Variants of a minibinder against the molybdopterin synthase sulfur carrier subunit

The starting design is a 64-residue minibinder that lays its second and third helices against the molybdopterin synthase sulfur carrier subunit from Pseudomonadota. All structures and outcomes here are computed predictions, with no binding measurements behind them.

Target: MMAVNVYLWASLRKFTNDKDILKIEATTIGELVSVLRRDFPGLKPFLDSGISFAINGELSNPNSNETIPDEAEIYIMQKLKGG

Starting design: PSEQELQNLGNEAKRRMRATKANGGKASPAEDAIMESLMDRIVRMQRQFPELFRRIFMELSRLQ

Folding the sequences together gives this model.
Amino acid sequence: MMAVNVYLWASLRKFTNDKDILKIEATTIGELVSVLRRDFPGLKPFLDSGISFAINGELSNPNSNETIPDEAEIYIMQKLKGG
Amino acid sequence: PSEQELQNLGNEAKRRMRATKANGGKASPAEDAIMESLMDRIVRMQRQFPELFRRIFMELSRLQ
Repeated sequence: MMAVNVYLWASLRKFTNDKDILKIEATTIGELVSVLRRDFPGLKPFLDSGISFAINGELSNPNSNETIPDEAEIYIMQKLKGG
Repeated sequence: PSEQELQNLGNEAKRRMRATKANGGKASPAEDAIMESLMDRIVRMQRQFPELFRRIFMELSRLQ
């Protein structure tokens, strides 16, 4: 099982112990989301709605079962809704 | 798509986020749509310019 680098939007850092980059062992987006929900409960409302994943130049959502490519860099963004 | 275009999109996104912050942190629905479109365009260039993309992403994230 390979760890992937997960880059976080700064507004989400308060839910990840002030870390911008997480190393998470996951092979699918669904597994990644499960780890995030388990280890960082403050992210749950955003994982349910309000974030997007950027993976290799494509947007994805938390409900995808897509396989994460080796050495992929995953960027988690908060969807922009004024304020 | 070019490296210059990605830099231009990043600069535009930063300018708009700074303006929103100066206006009390509130953006209209129209401004939200513009920013969403800008971010989508930036993300689509990640594979072509991965290091520049990461730099822009981190810069934008710090403005919030």

On binder helix 2, Val43 rests against target Ala54 and Leu59, while Asp32 and Met35 meet the target's C-terminal tail. On helix 3, Phe57 lies among target Tyr7, Trp9, Tyr75 and Met77. Each variant mutates the baseline, the best binder so far, and only improvements are carried forward. Residues belong to the binder unless marked as the target's.

Problem: What follows from changing aspartate 32 to asparagine and arginine 62 to lysine?

Solution: Predicted binding is about the same. Asn32 still touches target Lys81 but loses the hydrogen bond to the target's Gly82 backbone, suggesting that bond is dispensable. Lys62, like arginine, only grazes target Ala10.

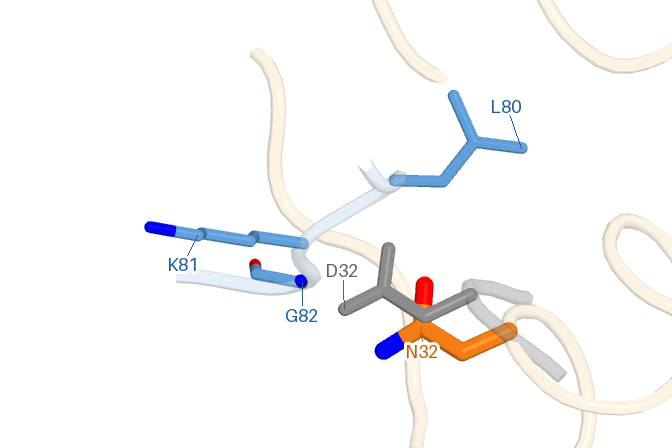
Aspartate 32 (gray) to asparagine (orange), with target Leu80, Lys81 and Gly82 (blue). Throughout, dashed lines are the polar contacts of just the one model drawn; the description keeps to bonds found in a majority of the models.

Problem: How do alanine 27 to aspartate and methionine 58 to proline fare?

Solution: Predicted binding is far weaker. In the baseline, loop residue Ala27 skims the target's tail and Met58 touches target Asp20. The variant cannot be placed reliably. Proline may disrupt helix 3, though Asp27 could also contribute.

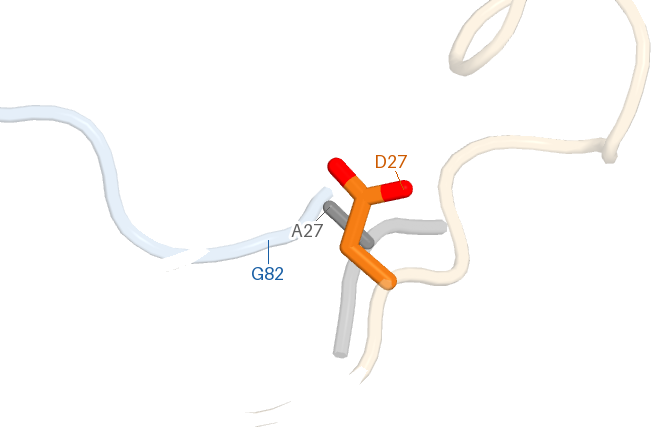
Alanine 27 to aspartate, overlaid on the baseline pose near target Gly82.

Problem: What about arginine 44 to alanine with phenylalanine 53 to aspartate?

Solution: This is a large predicted loss, with no dependable pose. Arg44 only brushes target Gly57, whereas Phe53 sits against target Tyr75, so trading that ring for a charge is the likelier cause.

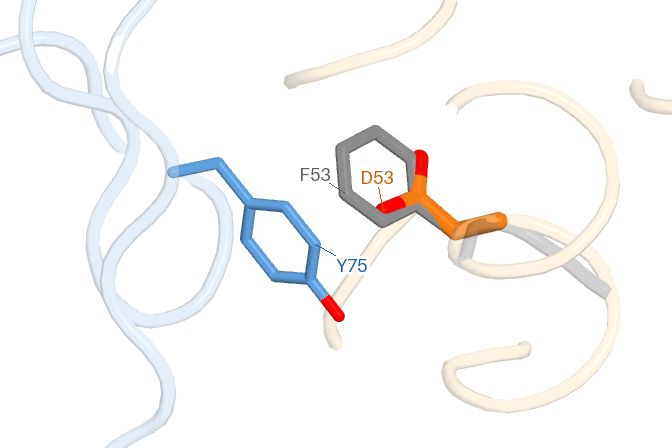
Phenylalanine 53 to aspartate, overlaid on the baseline pose near target Tyr75.

Problem: What comes of glutamine 46 to phenylalanine and serine 61 to phenylalanine?

Solution: Predicted affinity decreases, and the pose becomes uncertain. Phenylalanine cannot reproduce Gln46's hydrogen bonds to the target backbone at Gly57 and Glu73, and it may crowd Ser61's site beside target Trp9 and Ala10.

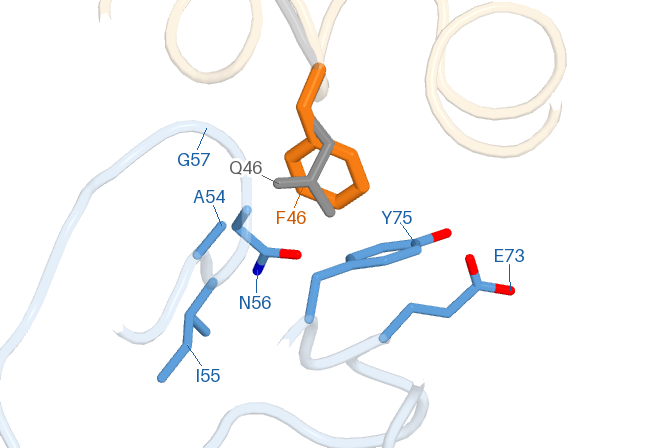
Glutamine 46 to phenylalanine, overlaid on the baseline pose near target Gly57, Glu73 and Tyr75.

Problem: What do glycine 25 to asparagine and alanine 27 to leucine do?

Solution: Predicted affinity holds steady. Both loop positions give up faint contacts with target Gly82 and Gly83, and Leu27 just reaches target Leu80, so little changes at the interface.

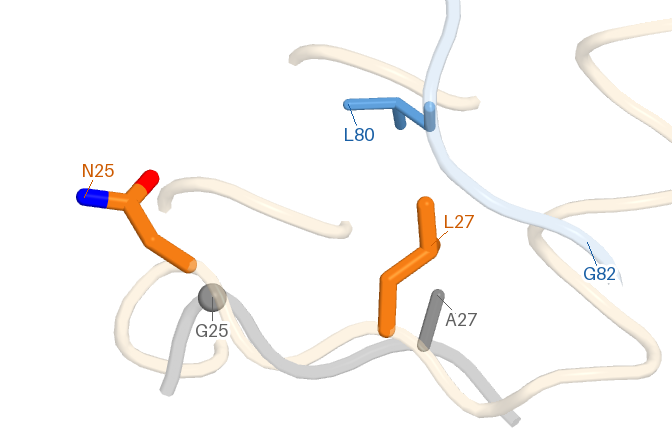
Alanine 27 to leucine and glycine 25 to asparagine, with target Leu80 and Gly82.

Problem: What if glycine 25 to asparagine accompanies methionine 35 to isoleucine?

Solution: The variant is a comparable predicted binder. Asn25 finds no lasting partner, and Ile35 takes over methionine's hydrophobic contact with target Leu80.

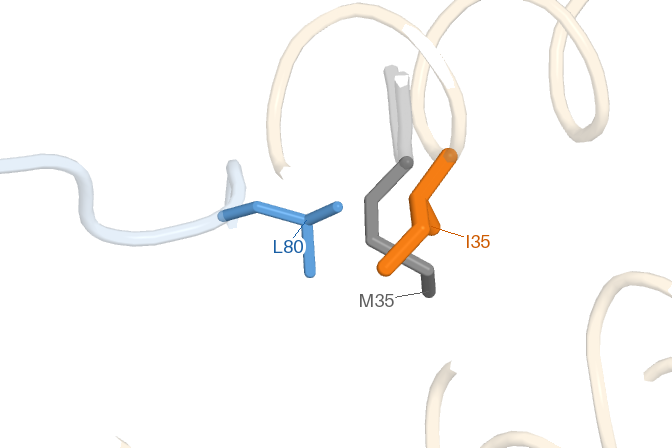
Methionine 35 to isoleucine, beside target Leu80.

Problem: How do glutamate 36 to asparagine and phenylalanine 57 to tyrosine fare?

Solution: Predicted binding is stronger, and this becomes the baseline. Tyr57 keeps most of phenylalanine's packing and adds hydrogen bonds to the target backbone at Tyr7 and Ile76. Position 36, previously free, now grazes target Leu80, while Ser61 loses contact with target Ala10. A hydroxyl that satisfies backbone groups within a packed site plausibly explains the gain, though neither mutation is tested alone.

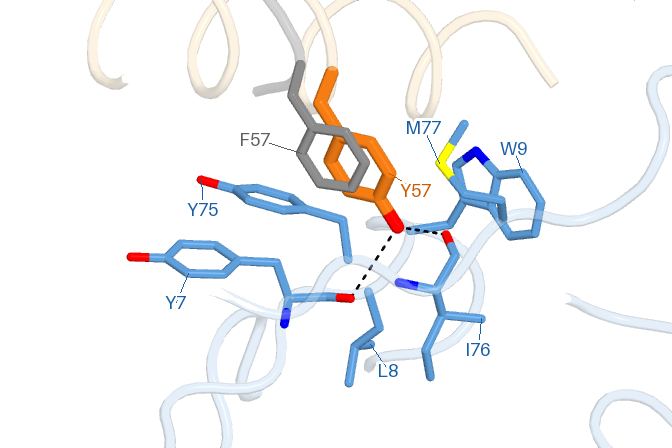
Phenylalanine 57 to tyrosine, among target Tyr7, Trp9, Tyr75 and Ile76.

Problem: What follows from arginine 47 to tyrosine and tyrosine 57 to histidine?

Solution: The variant is a poorer predicted binder, with no trustworthy placement. Histidine is probably too short to reach Tyr57's backbone partners, and replacing Arg47, which lies against target Asn56, may also matter.

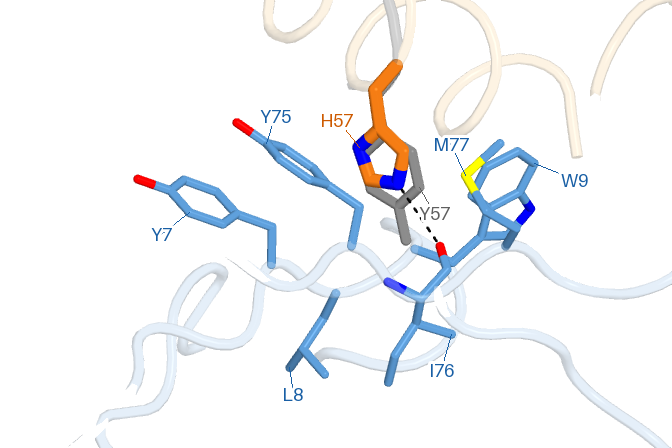
Tyrosine 57 to histidine, among target Tyr7, Tyr75 and Ile76.

Problem: What about arginine 44 to asparagine with leucine 60 to isoleucine?

Solution: There is no clear predicted gain or loss. Both sites look peripheral: position 44 still brushes target Gly57, and position 60 loses only a faint touch on target Trp9. Elsewhere, Asp40 gains a salt bridge to target Lys79, without evident benefit.

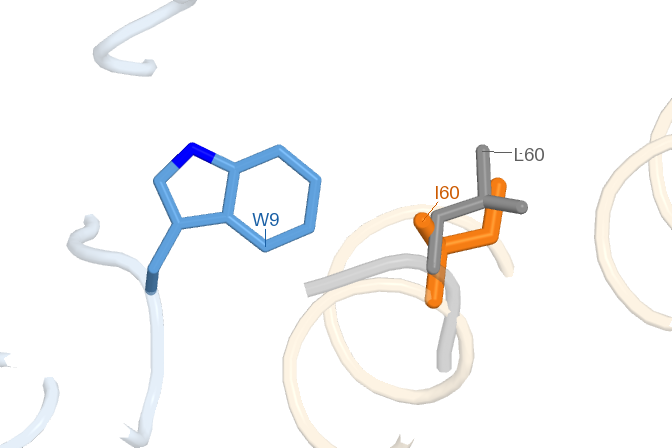
Leucine 60 to isoleucine, near target Trp9.

Problem: What do methionine 35 to threonine and methionine 58 to aspartate do?

Solution: Predicted affinity increases, and both mutations join the baseline. Asp58 exchanges methionine's contact with target Asp20 for a salt bridge to target Arg13, a charge pairing that may drive the gain. Thr35 still meets target Leu80. Met39 and Asp40 gain packing against target Trp9 and Leu59, respectively, and Tyr57 adds a hydrogen bond to the target's Leu8 backbone.

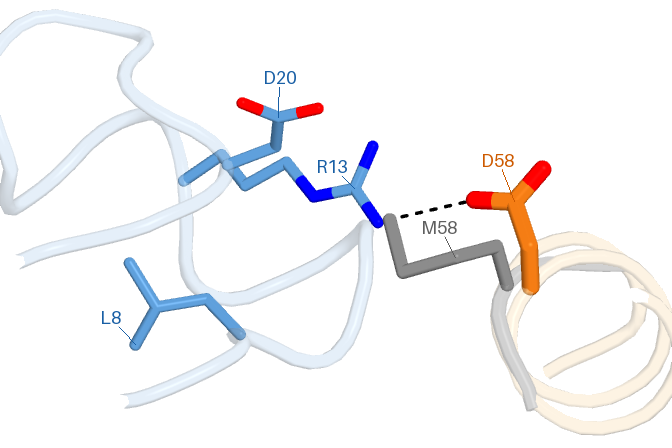
Methionine 58 to aspartate, with target Leu8, Arg13 and Asp20.

Problem: What comes of methionine 39 to leucine and valine 43 to tyrosine?

Solution: Predicted binding is weaker. Leu39 loses methionine's hold on target Trp9 and Met77. Tyr43 keeps target Ala54 and Met77 but loses target Gly57, Glu58 and Leu59. Tyr57 also sheds contacts, suggesting that the bulky new ring shifts the binder.

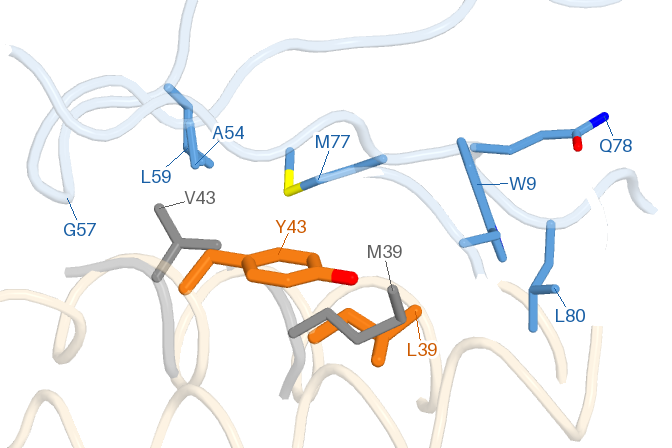
Valine 43 to tyrosine and methionine 39 to leucine, with target Trp9, Ala54, Leu59 and Met77.

Problem: How do proline 29 to tyrosine and arginine 47 to alanine fare?

Solution: Predicted binding stays level. Tyr29 leans on target Lys81 and Gly82, where proline only skims the tail, while Ala47 loses arginine's contact with target Asn56. These helix 2 changes may cancel, or both may matter little.

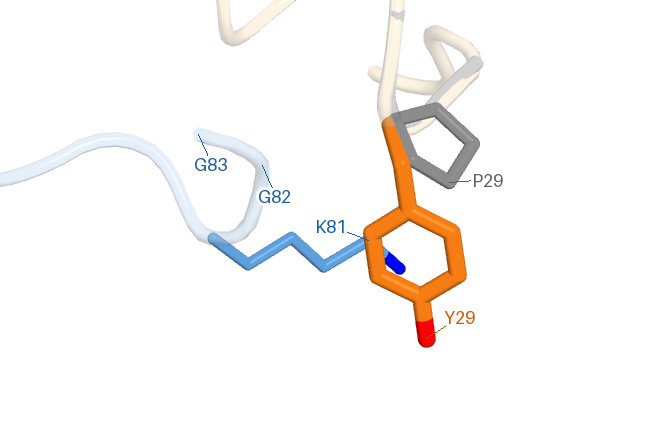
Proline 29 to tyrosine, with target Lys81, Gly82 and Gly83.

Problem: What if aspartate 32 to serine accompanies asparagine 36 to histidine?

Solution: The result is a predicted loss. Ser32 gives up aspartate's contacts with the target's tail. His36 loses asparagine's packing and backbone hydrogen bond at target Leu80 and merely grazes target Leu59. Releasing the tail at both positions may be the cost.

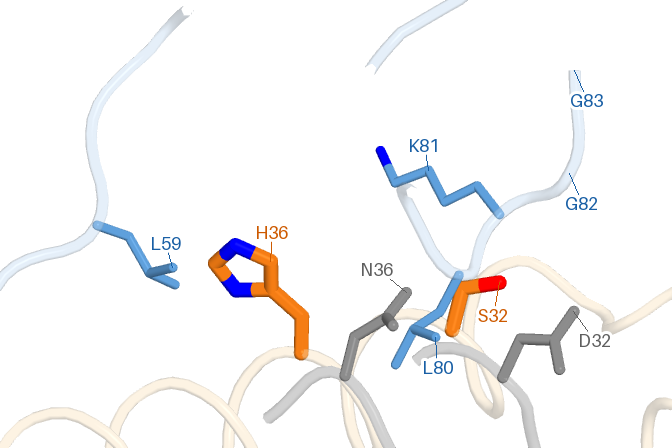
Aspartate 32 to serine and asparagine 36 to histidine, with target Leu59, Leu80 and Gly82.

Problem: What follows from aspartate 58 to glutamine and glutamine 64 to phenylalanine?

Solution: Predicted affinity decreases. Neutral Gln58 loses the salt bridge to target Arg13. Terminal Phe64 still touches target Trp9 but lacks glutamine's hydrogen bond to it, bonding instead through its backbone to target Ser11. Either lost polar contact could be responsible.

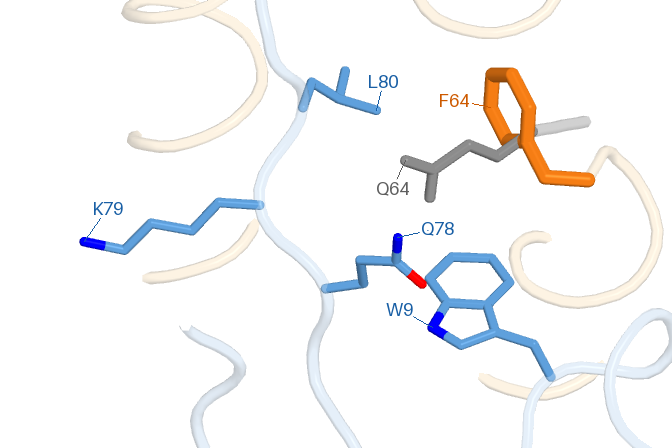
Glutamine 64 to phenylalanine, with target Trp9, Gln78 and Leu80.

Problem: What about phenylalanine 53 to leucine with serine 61 to phenylalanine?

Solution: This is a far poorer predicted binder. Leu53 preserves contact with target Tyr75. Phe61 lies against target Trp9 and Met77 but loses serine's hydrogen bond to the target's Ala10 backbone. Met39 and Val43 also lose contacts, so the ring may wedge the surfaces apart, although Leu53 may share the blame.

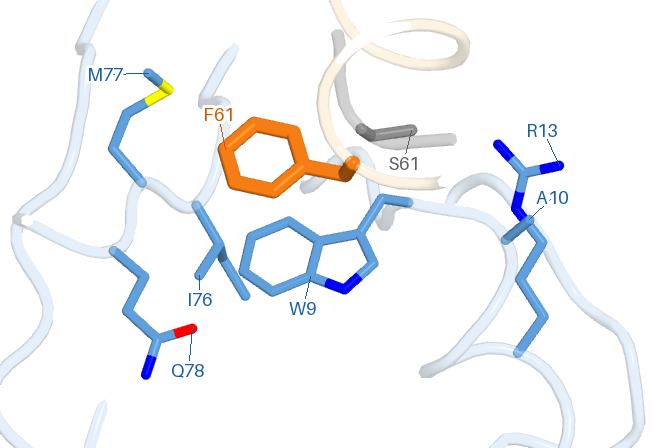
Serine 61 to phenylalanine, with target Trp9, Ala10 and Met77.

Problem: What comes of aspartate 32 to leucine and threonine 35 to methionine?

Solution: The pair brings a predicted gain and becomes the baseline. Leu32 forfeits aspartate's hydrogen bond to target Gly82 but joins Met35 and Met17 around target Leu80. In the loop, Lys26 reaches target Gly83 and Ala27 bonds backbone to backbone with target Lys81. This hydrophobic cluster and loop pairing seem to outweigh contacts lost by Asn36, Met39 and Asp40.

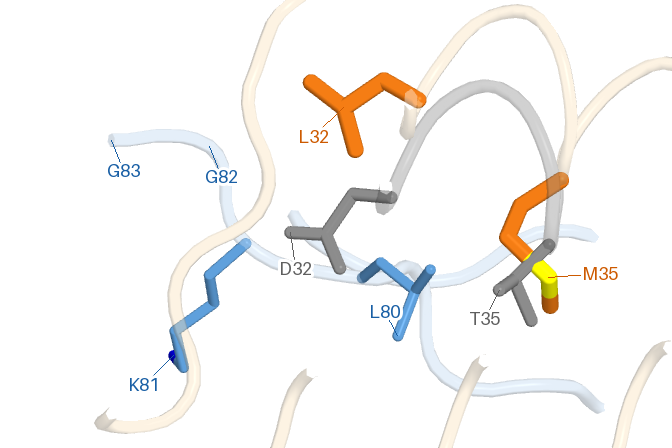
Aspartate 32 to leucine and threonine 35 to methionine, with target Leu80 through Gly83.

Problem: What do lysine 26 to threonine and valine 43 to arginine do?

Solution: Predicted binding is much weaker. Thr26 lets go of target Gly82 and Gly83, and Ala27 loses its backbone bonds to the tail. Arg43 gains a hydrogen bond to the target's Gly57 backbone but loses target Glu58 and Met77. A long, charged side chain probably fits valine's site poorly, though the loop's losses may matter as much.

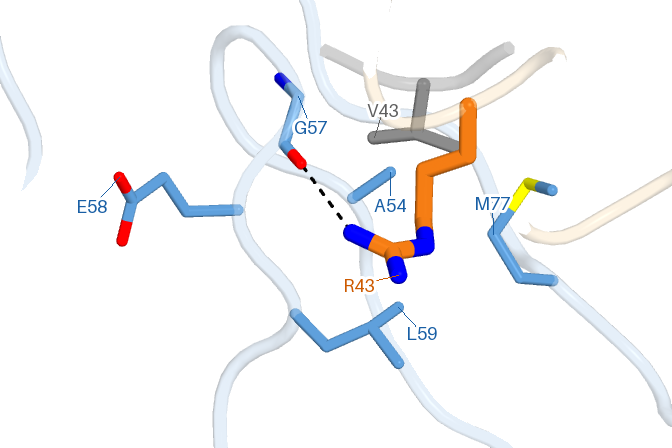
Valine 43 to arginine, among target Ala54, Gly57, Leu59 and Met77.

Problem: How do serine 61 to glycine and arginine 62 to glutamate fare?

Solution: Predicted affinity is essentially unchanged. Gly61 trades serine's contacts with target Trp9 and Ala10 for a backbone hydrogen bond to target Ser11. Glu62 touches target Ala10 and removes a positive charge near target Arg13, perhaps offsetting the lost packing.

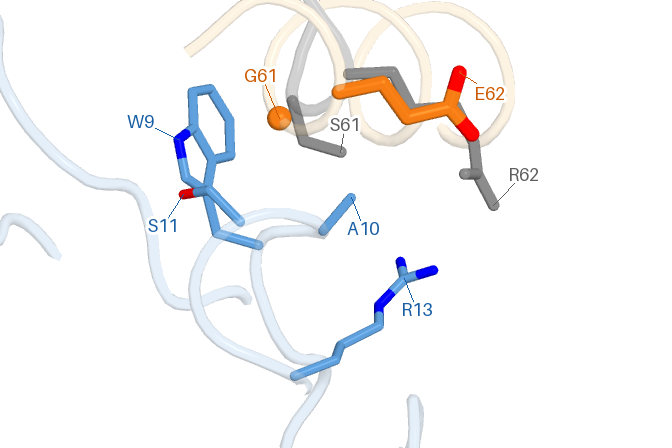
Serine 61 to glycine and arginine 62 to glutamate, with target Trp9, Ala10, Ser11 and Arg13.

Problem: What follows from alanine 13 to leucine and arginine 47 to asparagine?

Solution: The variant is a better predicted binder and becomes the baseline. Leu13, on helix 1, just reaches target Leu80, which alanine does not, and Asn47 keeps arginine's contact with target Asn56. These contacts hardly explain the gain, which may be indirect: Leu32 now meets target Lys81, Met39 meets target Met77, and Ala27's backbone bonding shifts to target Gly82.

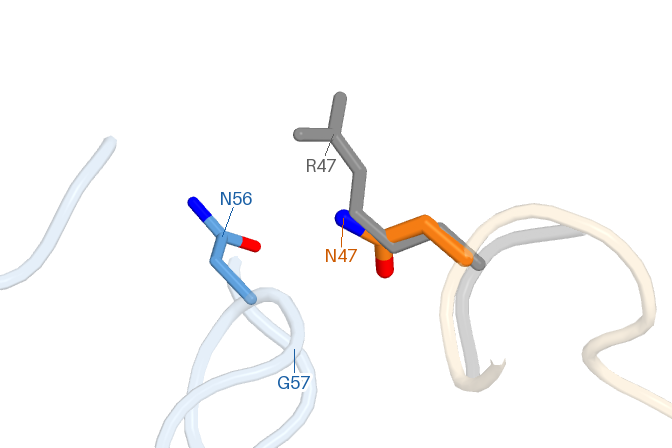
Arginine 47 to asparagine, with target Asn56 and Gly57.

That variant is the best overall, with far stronger predicted binding than the start and a confidently modelled interface. It carries Leu13, Leu32, Asn36, Asn47, Tyr57 and Asp58, with position 35 back at methionine.

Final design: PSEQELQNLGNELKRRMRATKANGGKASPAELAIMNSLMDRIVRMQNQFPELFRRIYDELSRLQ

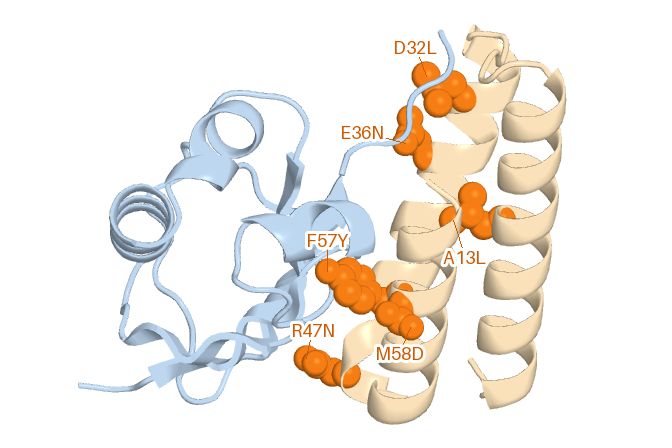
The final complex, with the target pale blue, the binder pale orange and side chains that differ from the start as orange spheres.

On helix 3, the predictions favor tyrosine at 57, whose ring packs among target Tyr7, Trp9, Tyr75 and Met77 while its hydroxyl bonds to the target backbone. Around it they favor a hydrophobic residue at 53, an acid at 58 facing target Arg13, a small residue at 61 and glutamine at terminal position 64. On helix 2, they favor compact valine at 43, hydrogen-bonding glutamine at 46, and hydrophobic side chains at 32 and 39 that join Met17 around target Leu80, while the loop backbone pairs with the target's tail.

Positions 25, 35, 44 and 62 appear tolerant. Because mutations come in pairs, the cautions are inferences, but the predictions disfavor bulk at 43 or 61, phenylalanine at 46, aspartate at 53, histidine at 57 and proline at 58 within helix 3.